A leucine on a helix of the target, a DUF982 domain-containing protein from Pararhizobium, sits against the heavy chain of the starting antibody Fv. Around it lies a hydrophobic patch edged with arginines. All structures and binding outcomes here are computed predictions, and none has been measured experimentally.

Target: MPQIHWQKPVKVASHEGEEHIIPGPAEALRSLDRWIRREGCFYERAKDRCHAALELGQPPEDARRAFIVAALDMDVPCARRRL

Starting antibody: VH: EVQLQQSGPELVQPGASVKISCKTSGYTSTDYGMHWVKQSHGKSLEWIGGINSDLGFTSYKQSFKDKATLTVDKSSSTAYMELNSLTSEDSAVYYCATVNFKYWGQGTLVTVSA VL: DILLTQSPAILSVSPGERVSFSCRASQSVGRNLHWFQQRINGSPRLLIEYASTLVSGIPSRFSGSGSGTDFTLTINSVESEDIADYYCQQTFDSPSTFGSGTKLEIK

Modelled complex:
Amino acid sequence: MPQIHWQKPVKVASHEGEEHIIPGPAEALRSLDRWIRREGCFYERAKDRCHAALELGQPPEDARRAFIVAALDMDVPCARRRL
Amino acid sequence: EVQLQQSGPELVQPGASVKISCKTSGYTSTDYGMHWVKQSHGKSLEWIGGINSDLGFTSYKQSFKDKATLTVDKSSSTAYMELNSLTSEDSAVYYCATVNFKYWGQGTLVTVSA
Amino acid sequence: DILLTQSPAILSVSPGERVSFSCRASQSVGRNLHWFQQRINGSPRLLIEYASTLVSGIPSRFSGSGSGTDFTLTINSVESEDIADYYCQQTFDSPSTFGSGTKLEIK
């Protein structure tokens, strides 16, 4: 299975202070599943775009940008909204 | 209610650094990230970058990547932006804002003298 | 980066008139477009979030519409306290970007 990587990886830290490098959509999905806050419109969009990159051949850089927005957004309630 | 209080105005010489503080009350750091925005006199707003202290994540607009450094002191609920190697082009008002941009600091005027 | 183009640069109207502000995005931002007011010497004030949702505490004379690339802020009866600069902002993709602004003047 080919590895899908972003041109620039994203660095995040865990709550234990360990740094993790997120090189692409598959790793981003694993990171999103470990977040303390796993809800919100941007969180769901990030998951959806990561899946689209892996499963539907959509541009992986779109997933990277969505992951960054989710990581910066402290979750604005977005009932039933698709971003 | 949420309030963001920024440090006072700075008059500095070219080549210096400045560290602007933004103290949050009424929210916990786990509920909000912090964004920083530049506004030069008579000009529009420009996003500098943002920080999520829970993830240890920081992102910058490319033009600010070597100019600005964002940090958070969780124990004091205070976010910081350090601007280095100041030039006259860095003279502006700098704002902090919550993740949804609903709450903004009062702004910090930075003036870089000639 | 997503460019937001605001037009016109200056709106000059009489009190009580209806006024509309335009913001156009260089690519679709869905509904992730927000409107701010900034009075002289003031901080930006969020008026409308997600294209059309009026923020609590903002007067009902303000409204927003649009999605995708074309967005409008409307004041249905301008008051003197509305003298300000108005900005749109997208939060759809990083970096977040703002429009160049429209200045509202009262004749």

Residues are numbered sequentially along each chain. That leucine, target Leu72, meets heavy-chain His35, Trp47 and Phe57. Heavy-chain Leu55 forms a backbone hydrogen bond with target Ala13, while heavy-chain Asp31 and light-chain Asp93 form salt bridges with target Arg37 and Arg65, respectively.

The first variant changes heavy-chain aspartate 54 to phenylalanine and serine 59 to arginine, and is expected to be a much weaker binder than the start. Asp54 only grazes target His15 and Met74, as Ser59 does target Ile68 and Leu72. The variant cannot be placed reliably, though arginine may be ill suited to such hydrophobic neighbours.

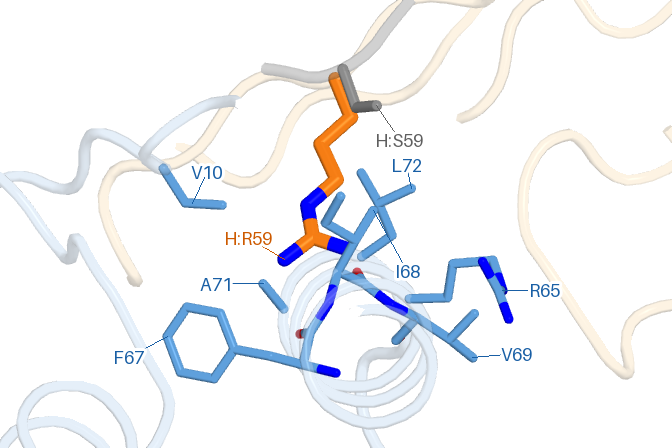
Heavy-chain serine 59 to arginine is overlaid on the earlier pose near target Ile68 and Leu72, with the old side chain gray, the new orange and target residues blue. Throughout, dashed lines are the polar contacts of just the one model drawn; the text follows the consensus of the predictions, so the two can differ.

Changing heavy-chain glycine 50 to tyrosine, with light-chain asparagine 32 to leucine and phenylalanine 92 to glutamate, is expected to give a weaker binder. Originally, Gly50 brushes target Leu72, Asn32 rests against target Phe42, and the Phe92 backbone hydrogen-bonds to target Arg45. The new arrangement is uncertain, and no single replacement can be blamed.

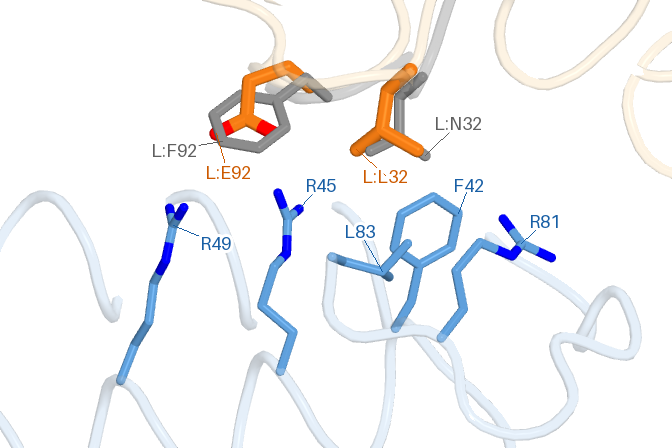
Light-chain phenylalanine 92 to glutamate and asparagine 32 to leucine are overlaid on the earlier pose near target Phe42 and Arg45.

With heavy-chain glycine 33 to arginine and phenylalanine 57 to tyrosine, plus light-chain aspartate 93 to tyrosine, a much weaker binder is expected. Gly33 lies beside target Leu72 and Met74, and Phe57 covers target Val10, Ile68, Ala71 and Leu72. No dependable pose emerges, but crowding the patch or losing the salt bridge to target Arg65 could contribute.

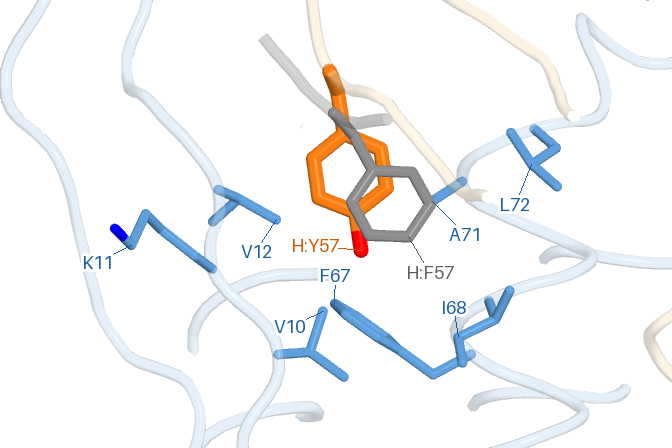
Heavy-chain phenylalanine 57 to tyrosine is overlaid on the earlier pose near target Val10, Ile68 and Leu72.

A variant combining heavy-chain leucine 55 to phenylalanine with light-chain tyrosine 50 to methionine is expected to be a weaker binder. Leu55 nestles against target Trp35 and Ala71, and Tyr50 against target Val76 and Arg81. A rigid ring may fit the leucine's space poorly, although the new contacts are unresolved.

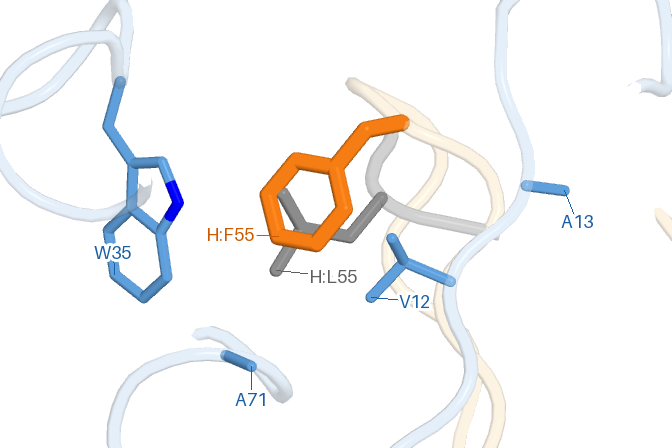
Heavy-chain leucine 55 to phenylalanine is shown beside target Trp35 and Ala71.

Heavy-chain serine 59 to glycine with light-chain aspartate 93 to asparagine is expected to leave binding about the same, so the start remains the current lead. Gly59 still grazes target Leu72. Asn93 touches target Arg65 without the salt bridge, and heavy-chain Phe57 gains target Val12. The bridge may be dispensable, or its loss offset.

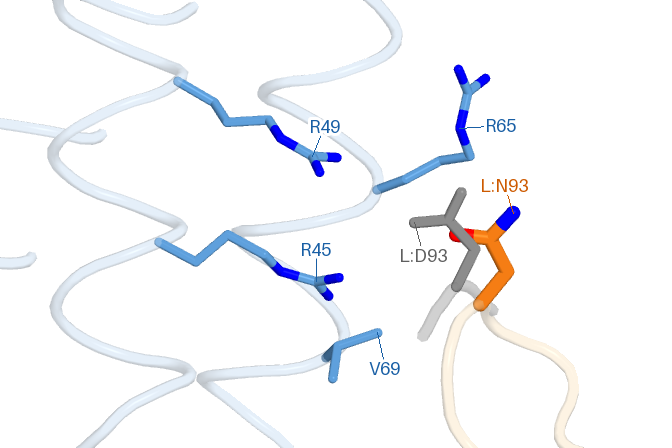
Light-chain aspartate 93 to asparagine is shown near target Arg45 and Arg65.

Changing heavy-chain aspartate 54 to arginine and glycine 56 to leucine is expected to produce a stronger binder, which becomes the current lead. Leu56 lies against target Ala13, which glycine scarcely reaches. Heavy-chain Phe57 adds target Val12, and light-chain Asp93 adds a salt bridge to target Arg45. Arg54 comes near the likewise positive target Arg37, so the added contacts may outweigh some repulsion, but neither replacement is tested alone.

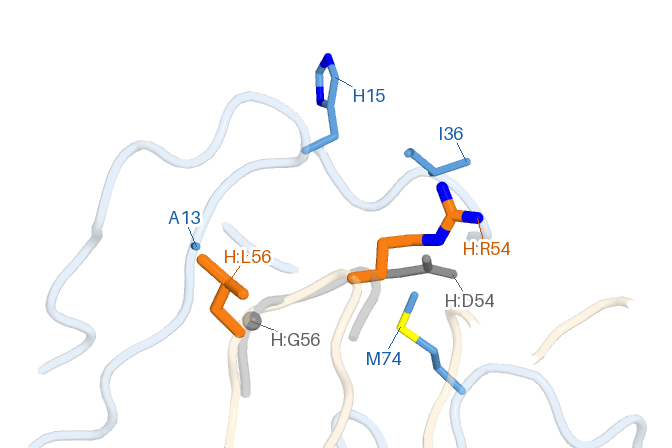
Heavy-chain aspartate 54 to arginine and glycine 56 to leucine appear with target Ala13, His15, Ile36 and Met74.

The next variant, heavy-chain serine 29 to aspartate with glycine 50 to asparagine, is expected to be a much weaker binder than the current lead. Ser29 has no consistent target contact, which casts suspicion on position 50, beside target Leu72. Without a trustworthy pose, that remains an inference.

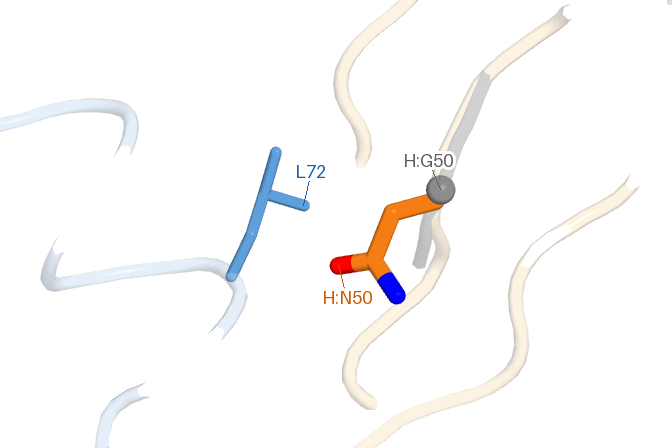
Heavy-chain glycine 50 to asparagine is overlaid on the earlier pose beside target Leu72.

Heavy-chain tyrosine 32 to asparagine and phenylalanine 57 to leucine, with light-chain aspartate 93 to glutamine, are expected to make a much weaker binder. In the current lead, Tyr32 touches target Asp75, Phe57 covers the hydrophobic patch, and Asp93 pairs with target Arg45 and Arg65. Removing both rings and the charge together may cost too much, though the resulting geometry is unclear.

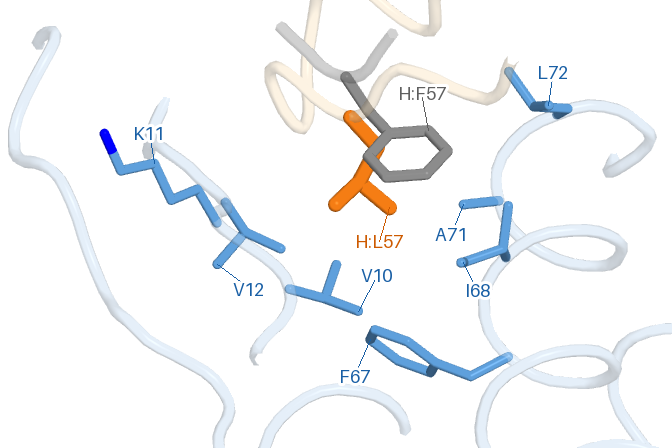
Heavy-chain phenylalanine 57 to leucine is shown among target Val10, Val12, Ile68 and Leu72.

On its own, heavy-chain glycine 50 to arginine is expected to yield a much weaker binder. The complex is not reliably modelled, but a long, charged side chain probably intrudes on the room that glycine leaves for target Leu72. Crowding would also fit the tyrosine and asparagine variants here.

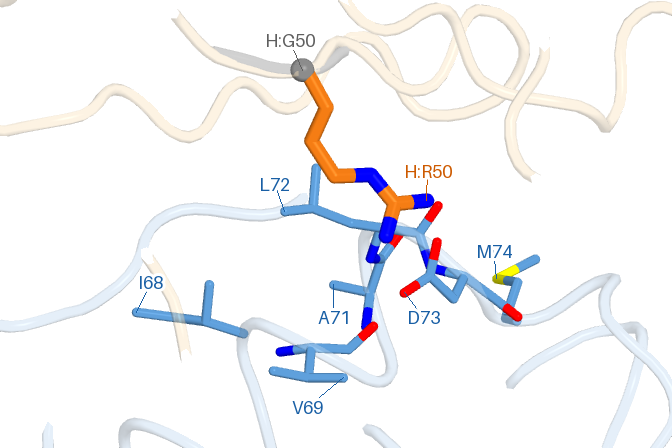
Heavy-chain glycine 50 to arginine is overlaid on the earlier pose near target Ile68, Leu72 and Asp73.

A variant with heavy-chain tyrosine 32 to aspartate and leucine 55 to tryptophan, plus light-chain serine 94 to tyrosine, is expected to be a much weaker binder. Beforehand, Tyr32 meets target Asp75, Leu55 meets target Trp35, Ala71 and Met74, and Ser94 meets target Ile68. The large new rings may not fit, but there is no credible pose to confirm this.

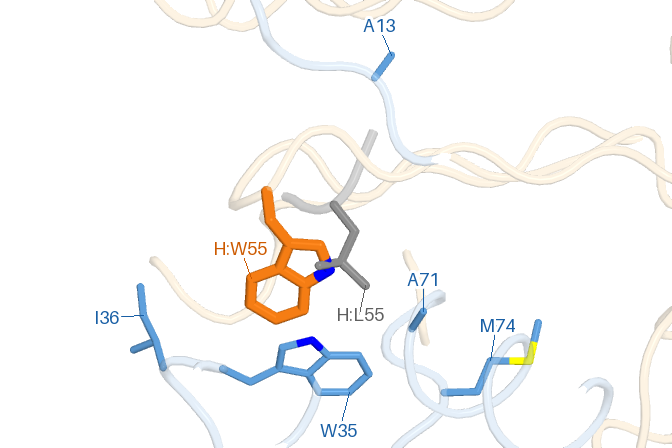
Heavy-chain leucine 55 to tryptophan appears beside target Trp35, Ala71 and Met74.

Heavy-chain phenylalanine 57 to leucine, with light-chain threonine 91 to valine and phenylalanine 92 to tyrosine, is expected to give a stronger binder, and all are carried forward. Leu57 keeps target Val10, Val12 and Ala71, trading Ile68 and Leu72 for Phe67. Tyr92 retains the contacts with target Arg45 and adds a hydrogen bond to Arg49, plausibly through its hydroxyl. Val91, like threonine, only skims target Phe42 and Val69.

Elsewhere, heavy-chain Asp31, Ser59 and Asn100 gain target Met74, Ile68 and Asp73, respectively. Heavy-chain Leu55 loses target Ala71, and light-chain Asp93 loses its bridge to target Arg45. Credit cannot be divided, but Leu57 is evidently tolerated in this company.

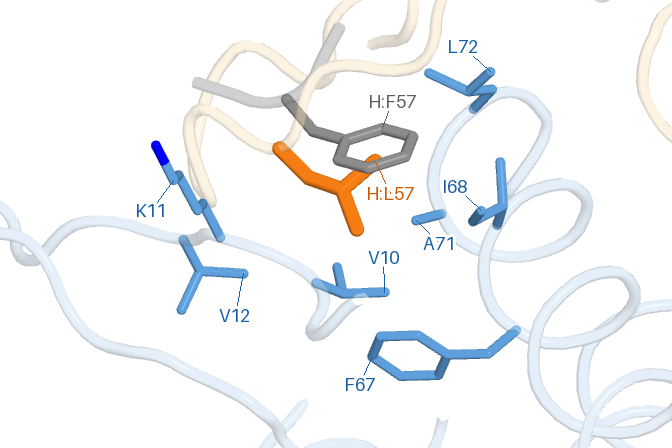
Heavy-chain phenylalanine 57 to leucine appears with target Val10, Val12, Phe67 and Ala71.

With heavy-chain aspartate 31 to asparagine alone, a much weaker binder is expected. Contact with target Met74 survives, but heavy-chain Leu57 and Asn100 lose their packing against target Phe67 and Asp73. The negative charge may matter near target Arg37, although the current lead lacks that salt bridge, so the local contacts do not explain the drop.

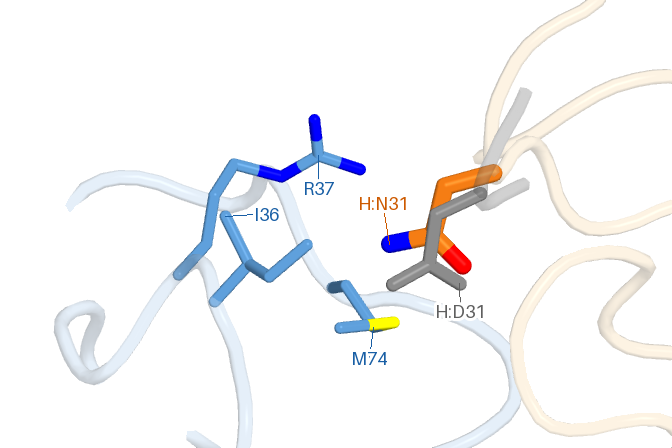
Heavy-chain aspartate 31 to asparagine is shown near target Arg37 and Met74.

Changing heavy-chain leucine 55 to methionine is expected to make a much weaker binder. Methionine keeps target Trp35 and adds Ala71 and Met74, but the backbone hydrogen bond to target Ala13 disappears. Heavy-chain Arg54, Leu57 and Ser59 also lose target Ile36, Phe67 and Ile68, suggesting a shifted loop. New hydrogen bonds to the target Leu72 backbone and a restored bridge to target Arg37 apparently cannot compensate.

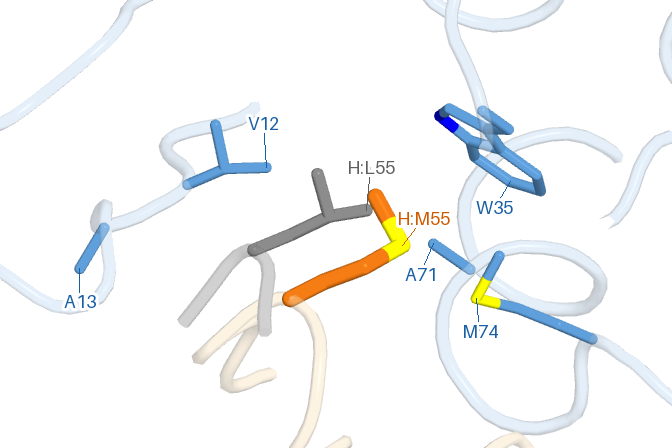
Heavy-chain leucine 55 to methionine is shown with target Ala13, Trp35 and Met74.

The variant with light-chain tyrosine 50 to arginine is expected to be a stronger binder and becomes the current lead. Tyrosine touches target Val76, whereas arginine reaches both Val76 and Pro77. No new salt bridge appears, so the benefit may come from its long side chain lying along this loop.

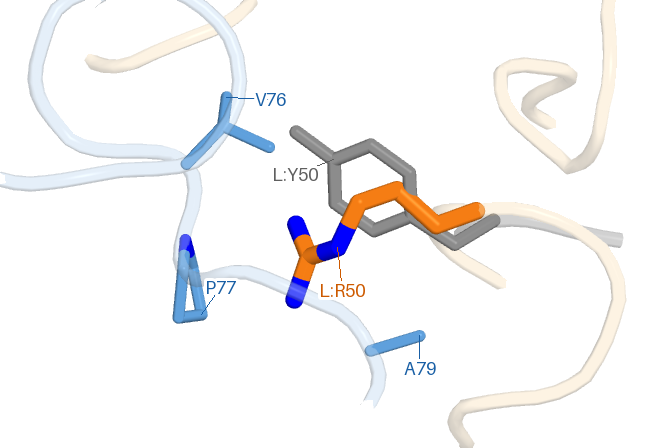
Light-chain tyrosine 50 to arginine appears beside target Val76 and Pro77.

Heavy-chain glycine 33 to proline and leucine 55 to isoleucine, with light-chain serine 52 to threonine, are expected to give a much weaker binder. Pro33 presses more closely on target Leu72, Ile55 keeps target Ala13 and Trp35 but loses Val12, and Thr52 stays out of steady contact. Further contacts gather on target Leu72, while heavy-chain His35 loses its hydrogen bond to target Asp73, and heavy-chain Asp31 and Asn52 lose packing against target Met74 and Ala71. Proline's rigidity or isoleucine's branching may distort the fit.

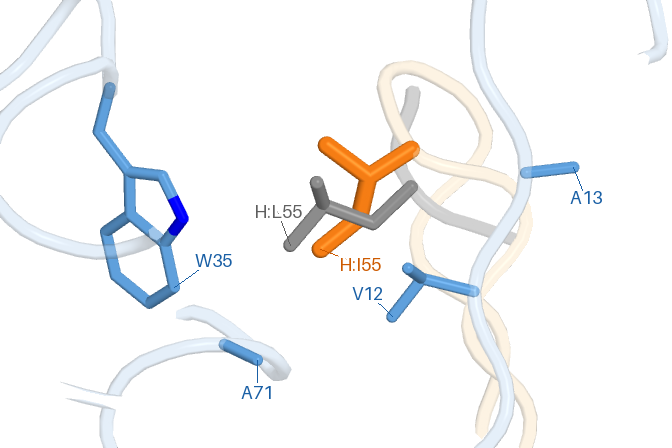
Heavy-chain leucine 55 to isoleucine is shown with target Val12, Ala13 and Trp35.

The best design carries heavy-chain Arg54, Leu56 and Leu57 with light-chain Arg50, Val91 and Tyr92, and is expected to be a much stronger binder than the start.

Final antibody: VH: EVQLQQSGPELVQPGASVKISCKTSGYTSTDYGMHWVKQSHGKSLEWIGGINSRLLLTSYKQSFKDKATLTVDKSSSTAYMELNSLTSEDSAVYYCATVNFKYWGQGTLVTVSA VL: DILLTQSPAILSVSPGERVSFSCRASQSVGRNLHWFQQRINGSPRLLIERASTLVSGIPSRFSGSGSGTDFTLTINSVESEDIADYYCQQVYDSPSTFGSGTKLEIK

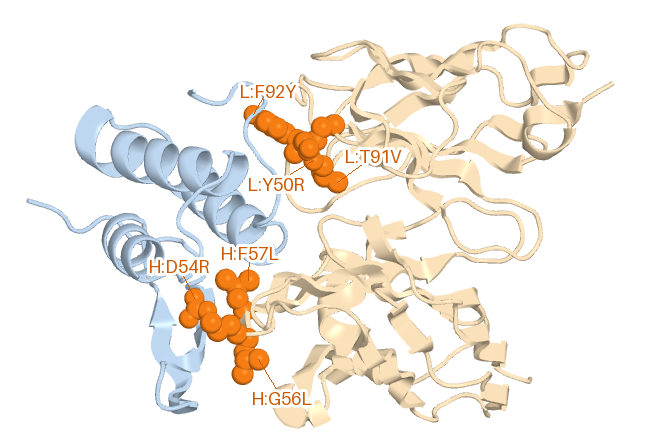
The final complex shows the target in pale blue, the antibody in pale orange and the replaced side chains as orange spheres.

Against this target, the predictions favor leucines at heavy-chain 55 to 57, covering target Val10, Val12, Ala13, Trp35, Phe67 and Ala71, with the backbone bond to Ala13 intact. Around them, they favor aspartate at heavy-chain 31 and hydrogen bonds from heavy-chain His35 and Asn100 to target Asp73, and from heavy-chain Asn52 to target Ala71. Light-chain Arg50 suits target Val76 and Pro77, while light-chain Tyr92, supported only in combination, offers hydrogen bonds to target Arg45 and Arg49.

The predictions disfavor enlarging heavy-chain Gly50, neutralizing heavy-chain Asp31 or replacing heavy-chain Leu55, and, less certainly, replacing heavy-chain Gly33. Extra contact with target Leu72 appears to be a poor trade for disturbing the surrounding fit.